User: The target is the recombinase RecA from Halobacteria: MSLSDSEGFAVESLPIENVENGTSILLTGDDTTAPRTVFARLVAADSERRSIVLSTDVDGRTVQRSLEREKSESGNRSWVLTCEGPEGGDEITVVDDIGDLTGLGMEFSSLLASSQQSARRFRAGIFLCSSICREVDDTRSVYRFLNTNFLTQLRRDDGIGVRALDTSAELETDVRSMVAGMETSFSARIDVEETEPDRATLSLAGPSADDEMTTISF

The starting minibinder is: MTNKEIFDELYEIYKELWKLIDKTFDLIEDSSDGELIDELEALKDDLQEVYFDVADVLIYIRQNS

Predicted complex (target, then binder):
Amino acid sequence: MSLSDSEGFAVESLPIENVENGTSILLTGDDTTAPRTVFARLVAADSERRSIVLSTDVDGRTVQRSLEREKSESGNRSWVLTCEGPEGGDEITVVDDIGDLTGLGMEFSSLLASSQQSARRFRAGIFLCSSICREVDDTRSVYRFLNTNFLTQLRRDDGIGVRALDTSAELETDVRSMVAGMETSFSARIDVEETEPDRATLSLAGPSADDEMTTISF
Amino acid sequence: MTNKEIFDELYEIYKELWKLIDKTFDLIEDSSDGELIDELEALKDDLQEVYFDVADVLIYIRQNS
Repeated sequence: MSLSDSEGFAVESLPIENVENGTSILLTGDDTTAPRTVFARLVAADSERRSIVLSTDVDGRTVQRSLEREKSESGNRSWVLTCEGPEGGDEITVVDDIGDLTGLGMEFSSLLASSQQSARRFRAGIFLCSSICREVDDTRSVYRFLNTNFLTQLRRDDGIGVRALDTSAELETDVRSMVAGMETSFSARIDVEETEPDRATLSLAGPSADDEMTTISF
Repeated sequence: MTNKEIFDELYEIYKELWKLIDKTFDLIEDSSDGELIDELEALKDDLQEVYFDVADVLIYIRQNS
């Protein structure tokens, strides 16, 4: 029996509970299941909030199911912008081109607006920012897009956000440049390493935090 | 002008605002003058607010057409 389930979800096991509204968590990991699970635990909304997810790799229903797995009823409180069909009412919007940053930003803003009646407060997330960088020839434009269309919107609407980055992507300057471009715009960084098929180590850091490590099961 | 035509024109304005915001990032990154950087950041913030104001109108038109 896992006592972590009775104590709450991953967010409560992390020493970042005092994240200010309008800021974001930078989540890094490789191409495994663990980063996706941690992302879902961070973004899944309780009854007082809604979840807004930009997903680059799976369809909207899959996103909703992953949130529901981490927090009961959270799938019903989620709105997804994705590259994979099918669409689903007002809750799941599909875009053809994640490299069209202006279009992507407009659709993200539209989801925020259409979800407004559900709850005033929200958690937002992008899984994966690195996929956007792969589609856009100029990584500086992606950093500026994230600053404008994600971070500024979080500040405008008192949201909290998670930006996920695949550190195993083809990479070198691309990944390091992405992290460097984002460093002045997050309250905490979580590095996820899957150590077993059902376990991962989380390394936590922040502007004034010591490196801390914890283990999760999934 | 129809609402669709107004939407299309506003969307062009939205795209141009993005380009202006992008240019303010260039200027901030190129500057070494802290007080000028503060002024440019304030300008960028103002442009971002207009950018989102335009998005709000675009969304209104889409939802009511």

Model: All structures and binding changes here are computed predictions, not laboratory measurements.

User: What does Y14F+F25W do to the binder? Its Y14 rests on the target's T102 and M106, hydrogen-bonding to the M106 backbone, while its F25 lies against the target's R144 and N147.

Model: This mutant is predicted to destabilize the complex. Both new rings keep those neighbours, but F14 lacks the hydroxyl for the backbone bond. That loss or the bulkier W25 could be responsible.

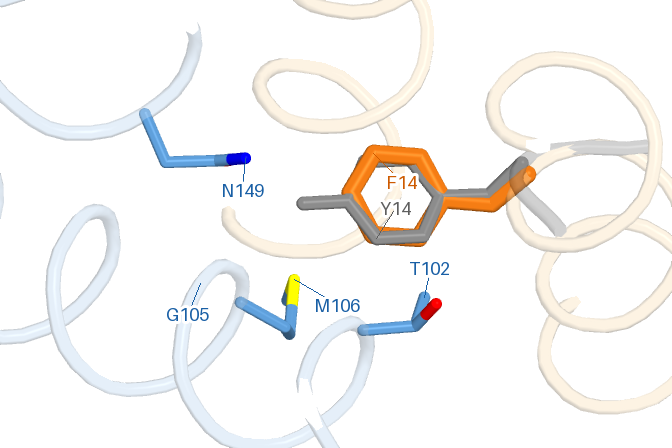
Y14F beside target T102, G105, M106 and N149, with the old side chain gray, the new one orange and target residues blue. These views use one predicted model apiece and draw its polar contacts as dashes; the text counts only contacts that most of the models share.

User: What about R62W? The binder's R62 forms a salt bridge with target E107.

Model: Predicted affinity is lower than for the starting design. W62 finds no lasting partner, binder Y14 loses its bond to target M106, and binder K15 leaves target T102. A neutral ring probably cannot replace the charge pair.

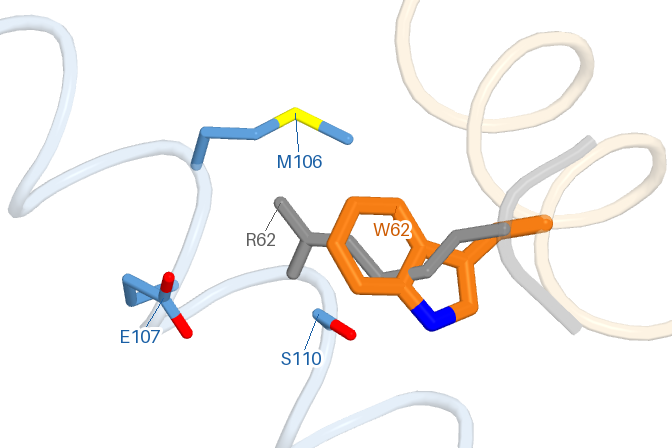
R62W near target M106, E107 and S110.

User: And R62I, replacing the same salt bridge with a smaller hydrophobic group?

Model: The calculation disfavors it too. I62 only grazes target M106 and S110, and binder Y14 again loses its backbone bond. This suggests that the missing charge matters more than bulk.

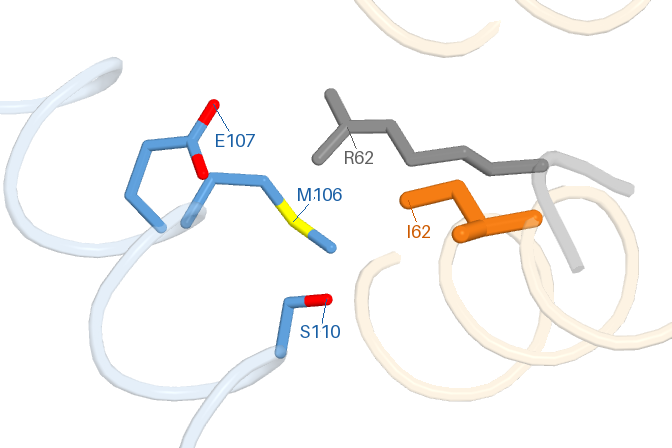
R62I with target M106, E107 and S110.

User: How does K44Y+R62N fare? Besides the arginine, it replaces binder K44, which just brushes target N147.

Model: Predicted affinity falls, so the starting design remains the current lead. Y44 hydrogen-bonds to target T148, but N62 makes no stable contact, and packing shifts elsewhere. The missing bridge to target E107 is again a likely cause, though the swaps are not separated.

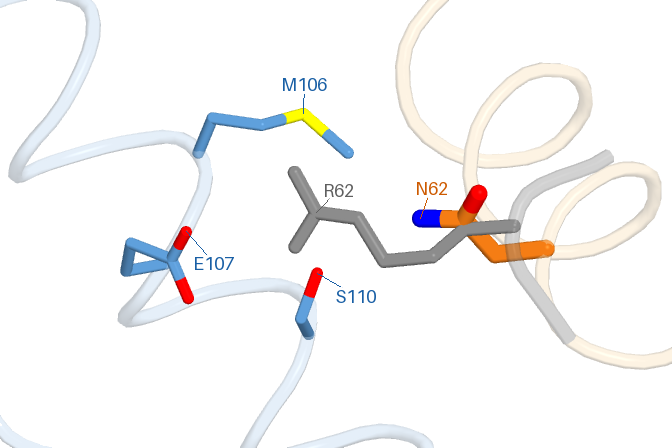
R62N alongside target M106, E107 and S110.

User: What happens with D22N? Binder D22 is salt-bridged to target R144.

Model: The swap is predicted to stabilize the complex, and this mutant becomes the current lead. N22 hydrogen-bonds to R144 through both side chain and backbone, while target T102 gains contact with binder W18 and loses binder K15. The binder's D26 and E29 already pair with R144, so a neutral amide may ease crowding of negative charge.

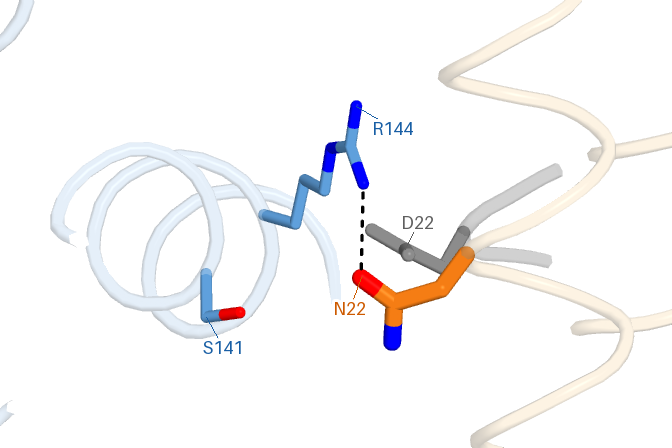
D22N beside target S141 and R144.

User: Suppose W18F+F52H is added. Binder W18 touches target T102, R144, F145 and T148, and binder F52 lies against target T148, T152, Q153 and R156.

Model: The calculation favors the pair, and both join D22N in the current lead. F18 keeps T102 and F145, while H52 retains most of the old packing and hydrogen-bonds to Q153 and the T148 backbone. Binder N22 loses its side-chain bond to R144. Histidine plausibly suits its polar surroundings, but either swap could supply the gain.

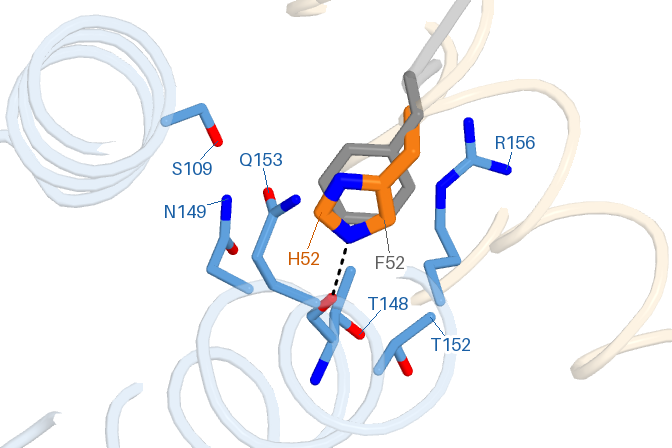
F52H among target S109, T148, N149, T152, Q153 and R156.

User: What does I21V do? Binder I21 only skims target T148.

Model: Predicted affinity is essentially unchanged, and the swap is not kept. V21 skims T148 as well, so the lost carbon probably contributes little.

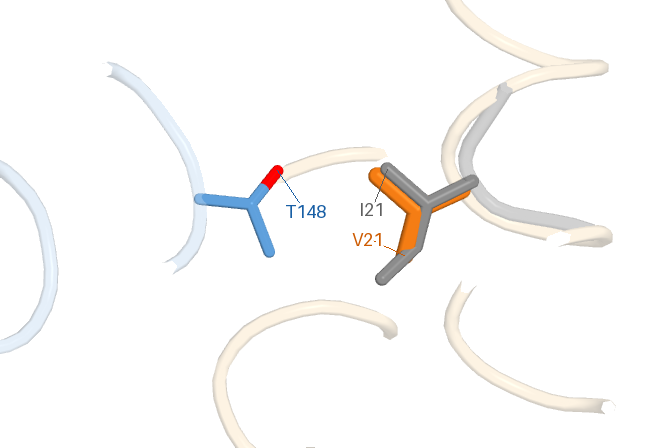
I21V next to target T148.

User: And F25V, at the binder ring lying against target R144 and N147?

Model: It is predicted to destabilize the complex relative to the current lead. V25 reaches R144 but not N147, and the backbone of binder N22 no longer bonds to R144. Valine seems too short to cover this surface.

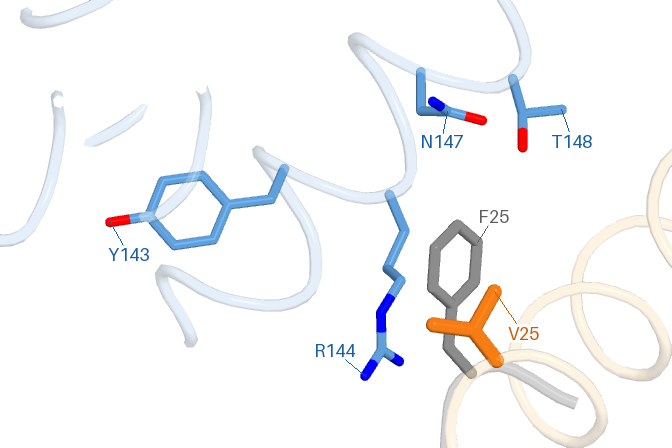
F25V with target Y143, R144, N147 and T148.

User: What about F25R+E49F? It replaces that ring and binder E49, which forms a salt bridge with target R156.

Model: The calculation strongly disfavors it. The binder cannot be placed reliably, so no contacts explain the result. Possibly R25 is repelled by target R140 and R144, while F49 gives up a useful charge.

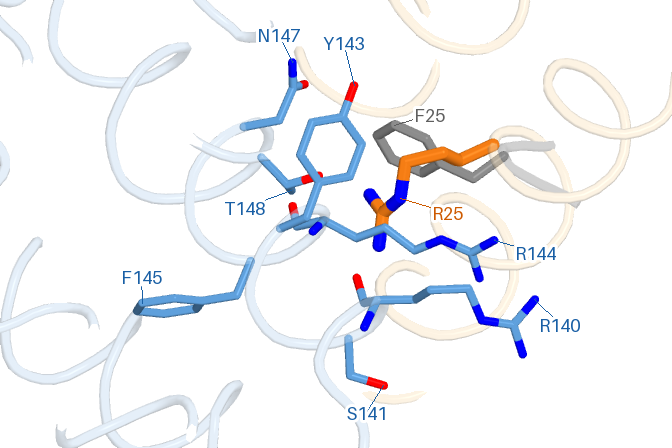
F25R, overlaid on the current lead's pose, among target R140, Y143, R144, N147 and T148.

User: How does Q48T+R62H compare? Binder Q48 hydrogen-bonds to target N147, T148 and T152, and binder R62 now engages target S110 as well as E107.

Model: Predicted affinity is lower, and the current lead stands. T48 merely rests against T152, and H62 has no steady partner. Contacts gained elsewhere, including binder A55 with target M106, apparently cannot make up for the lost polar bonds.

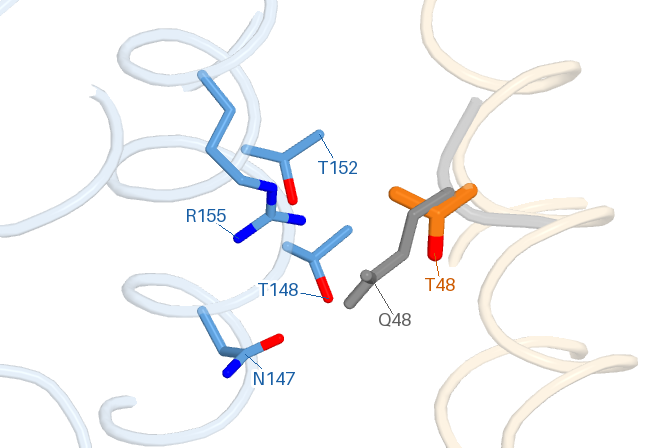
Q48T near target N147, T148, T152 and R155.

User: What comes of L58A+Q63L? Binder L58 sits against target M106, and binder Q63 lightly touches target A113 and S114.

Model: Predicted affinity is higher, so both swaps enter the current lead. A58 hardly reaches M106, while L63 takes over contact with A113 from binder I59. Binder Y11 gains hydrogen bonds to target T102 and the G103 backbone, and binder K15 returns to T102. Leucine may suit the nonpolar A113, and alanine may let the first helix settle closer, but neither effect is isolated.

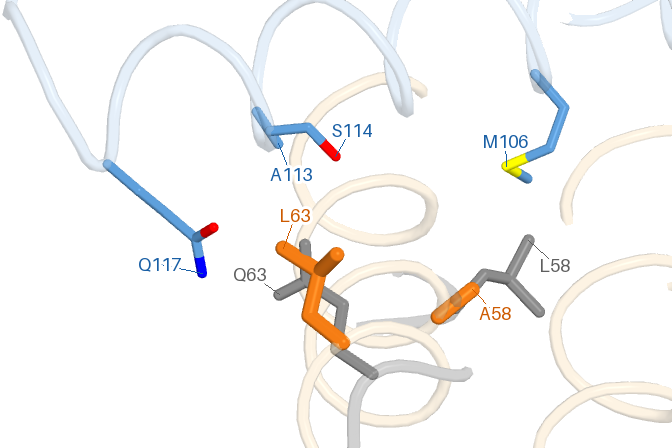
Q63L and L58A with target M106, A113, S114 and Q117.

User: And D45N? Binder D45 makes only glancing contact with target R155.

Model: The calculation is indifferent, so D45 stays. N45 has no persistent target contact, suggesting that this position is peripheral.

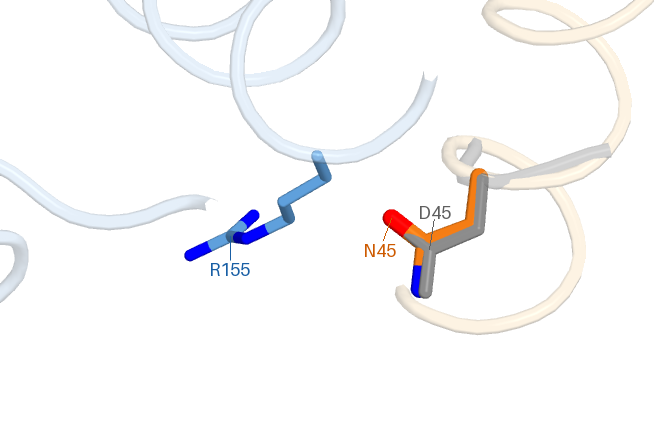
D45N beside target R155.

User: What does K15I+D53Q do? Binder K15 leans on target T102, and binder D53 is salt-bridged to target R156.

Model: The complex is predicted to be about as stable, and neither swap is kept. I15 still meets T102, Q53 only brushes R156, and the backbone of binder E49 loses a bond to R156. The binder's E49 and D56 may provide enough negative charge there, or the swaps may offset each other.

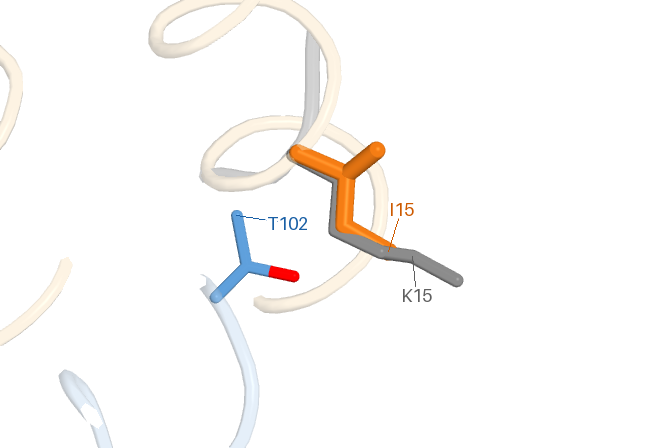
K15I next to target T102.

User: How about H52F+D53K? It replaces the same aspartate and restores phenylalanine where binder H52 bonds to the target's T148 backbone.

Model: This mutant is disfavored by the calculation. F52 fits against the same patch without that hydrogen bond, K53 finds no regular partner, and binder E49 loses its hold on target R156. Since the mutant with neutral Q53 is tolerated, a positive charge near R156 is a plausible cause, though F52 may contribute.

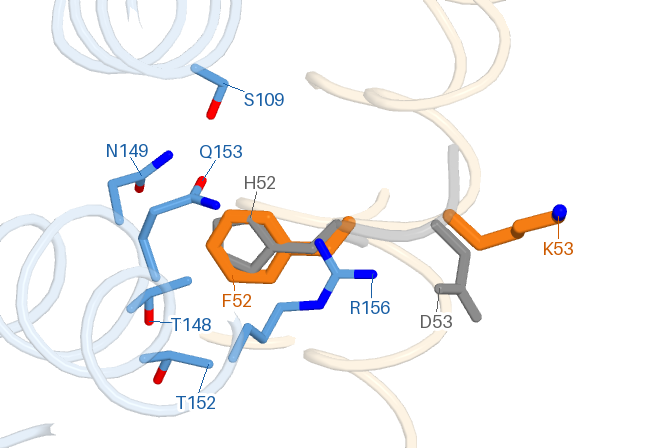
H52F and D53K among target S109, T148, N149, T152, Q153 and R156.

User: And F25P+D56T? Binder F25 now covers target Y143, R144 and N147, and binder D56 forms a salt bridge with target R156.

Model: Predicted affinity is far lower. P25 touches only R144, and T56 scarcely reaches R156. Binder E29 also loses its bridge to R144, and binder Q48 its bond to target T152. Proline probably distorts the first helix, and the lost charge may add to the cost.

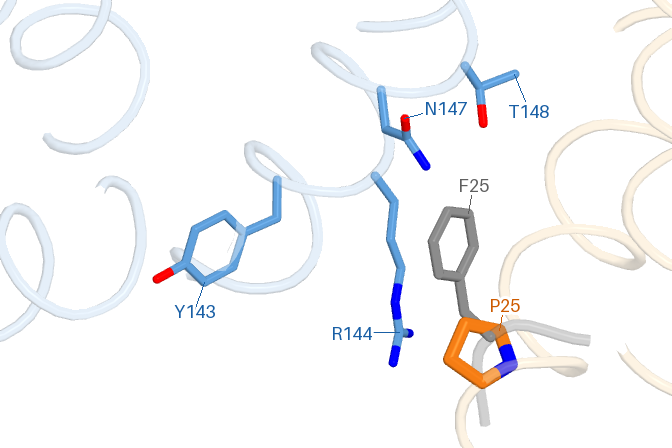
F25P with target Y143, R144, N147 and T148.

User: Which design comes out best overall?

Model: The one carrying W18F+D22N+F52H+L58A+Q63L, with a confidently modelled interface and far higher predicted affinity than the start: MTNKEIFDELYEIYKELFKLINKTFDLIEDSSDGELIDELEALKDDLQEVYHDVADVAIYIRLNS

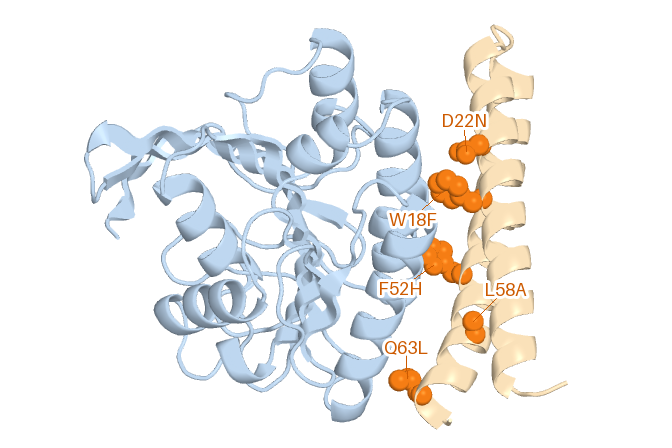
The final complex, with the target pale blue, the binder pale orange and side chains that differ from the start as orange spheres.

User: What does this target want from a binder?

Model: On the binder's first helix, the predictions favor aromatics: Y11 and Y14 by target T102 and M106, F18 against target F145, and F25 across target Y143, R144 and N147. Nearby, neutral N22 and acidic D26 and E29 meet target R144.

On the second helix, they favor hydrogen bonding from Q48, Y51 and H52 around target T148, and acids at 49, 53 and 56 facing target R156, although 53 seems to tolerate an amide. Nonpolar A55, I59 and L63 cover the target from M106 to A113, with a small residue at 58, while R62 pairs with target E107.

The predictions argue against replacing binder R62 or shrinking F25. Less certainly, because the evidence comes from paired swaps, they disfavor proline or arginine at binder position 25, lysine at 53, shortening Q48 and removing the Y14 hydroxyl.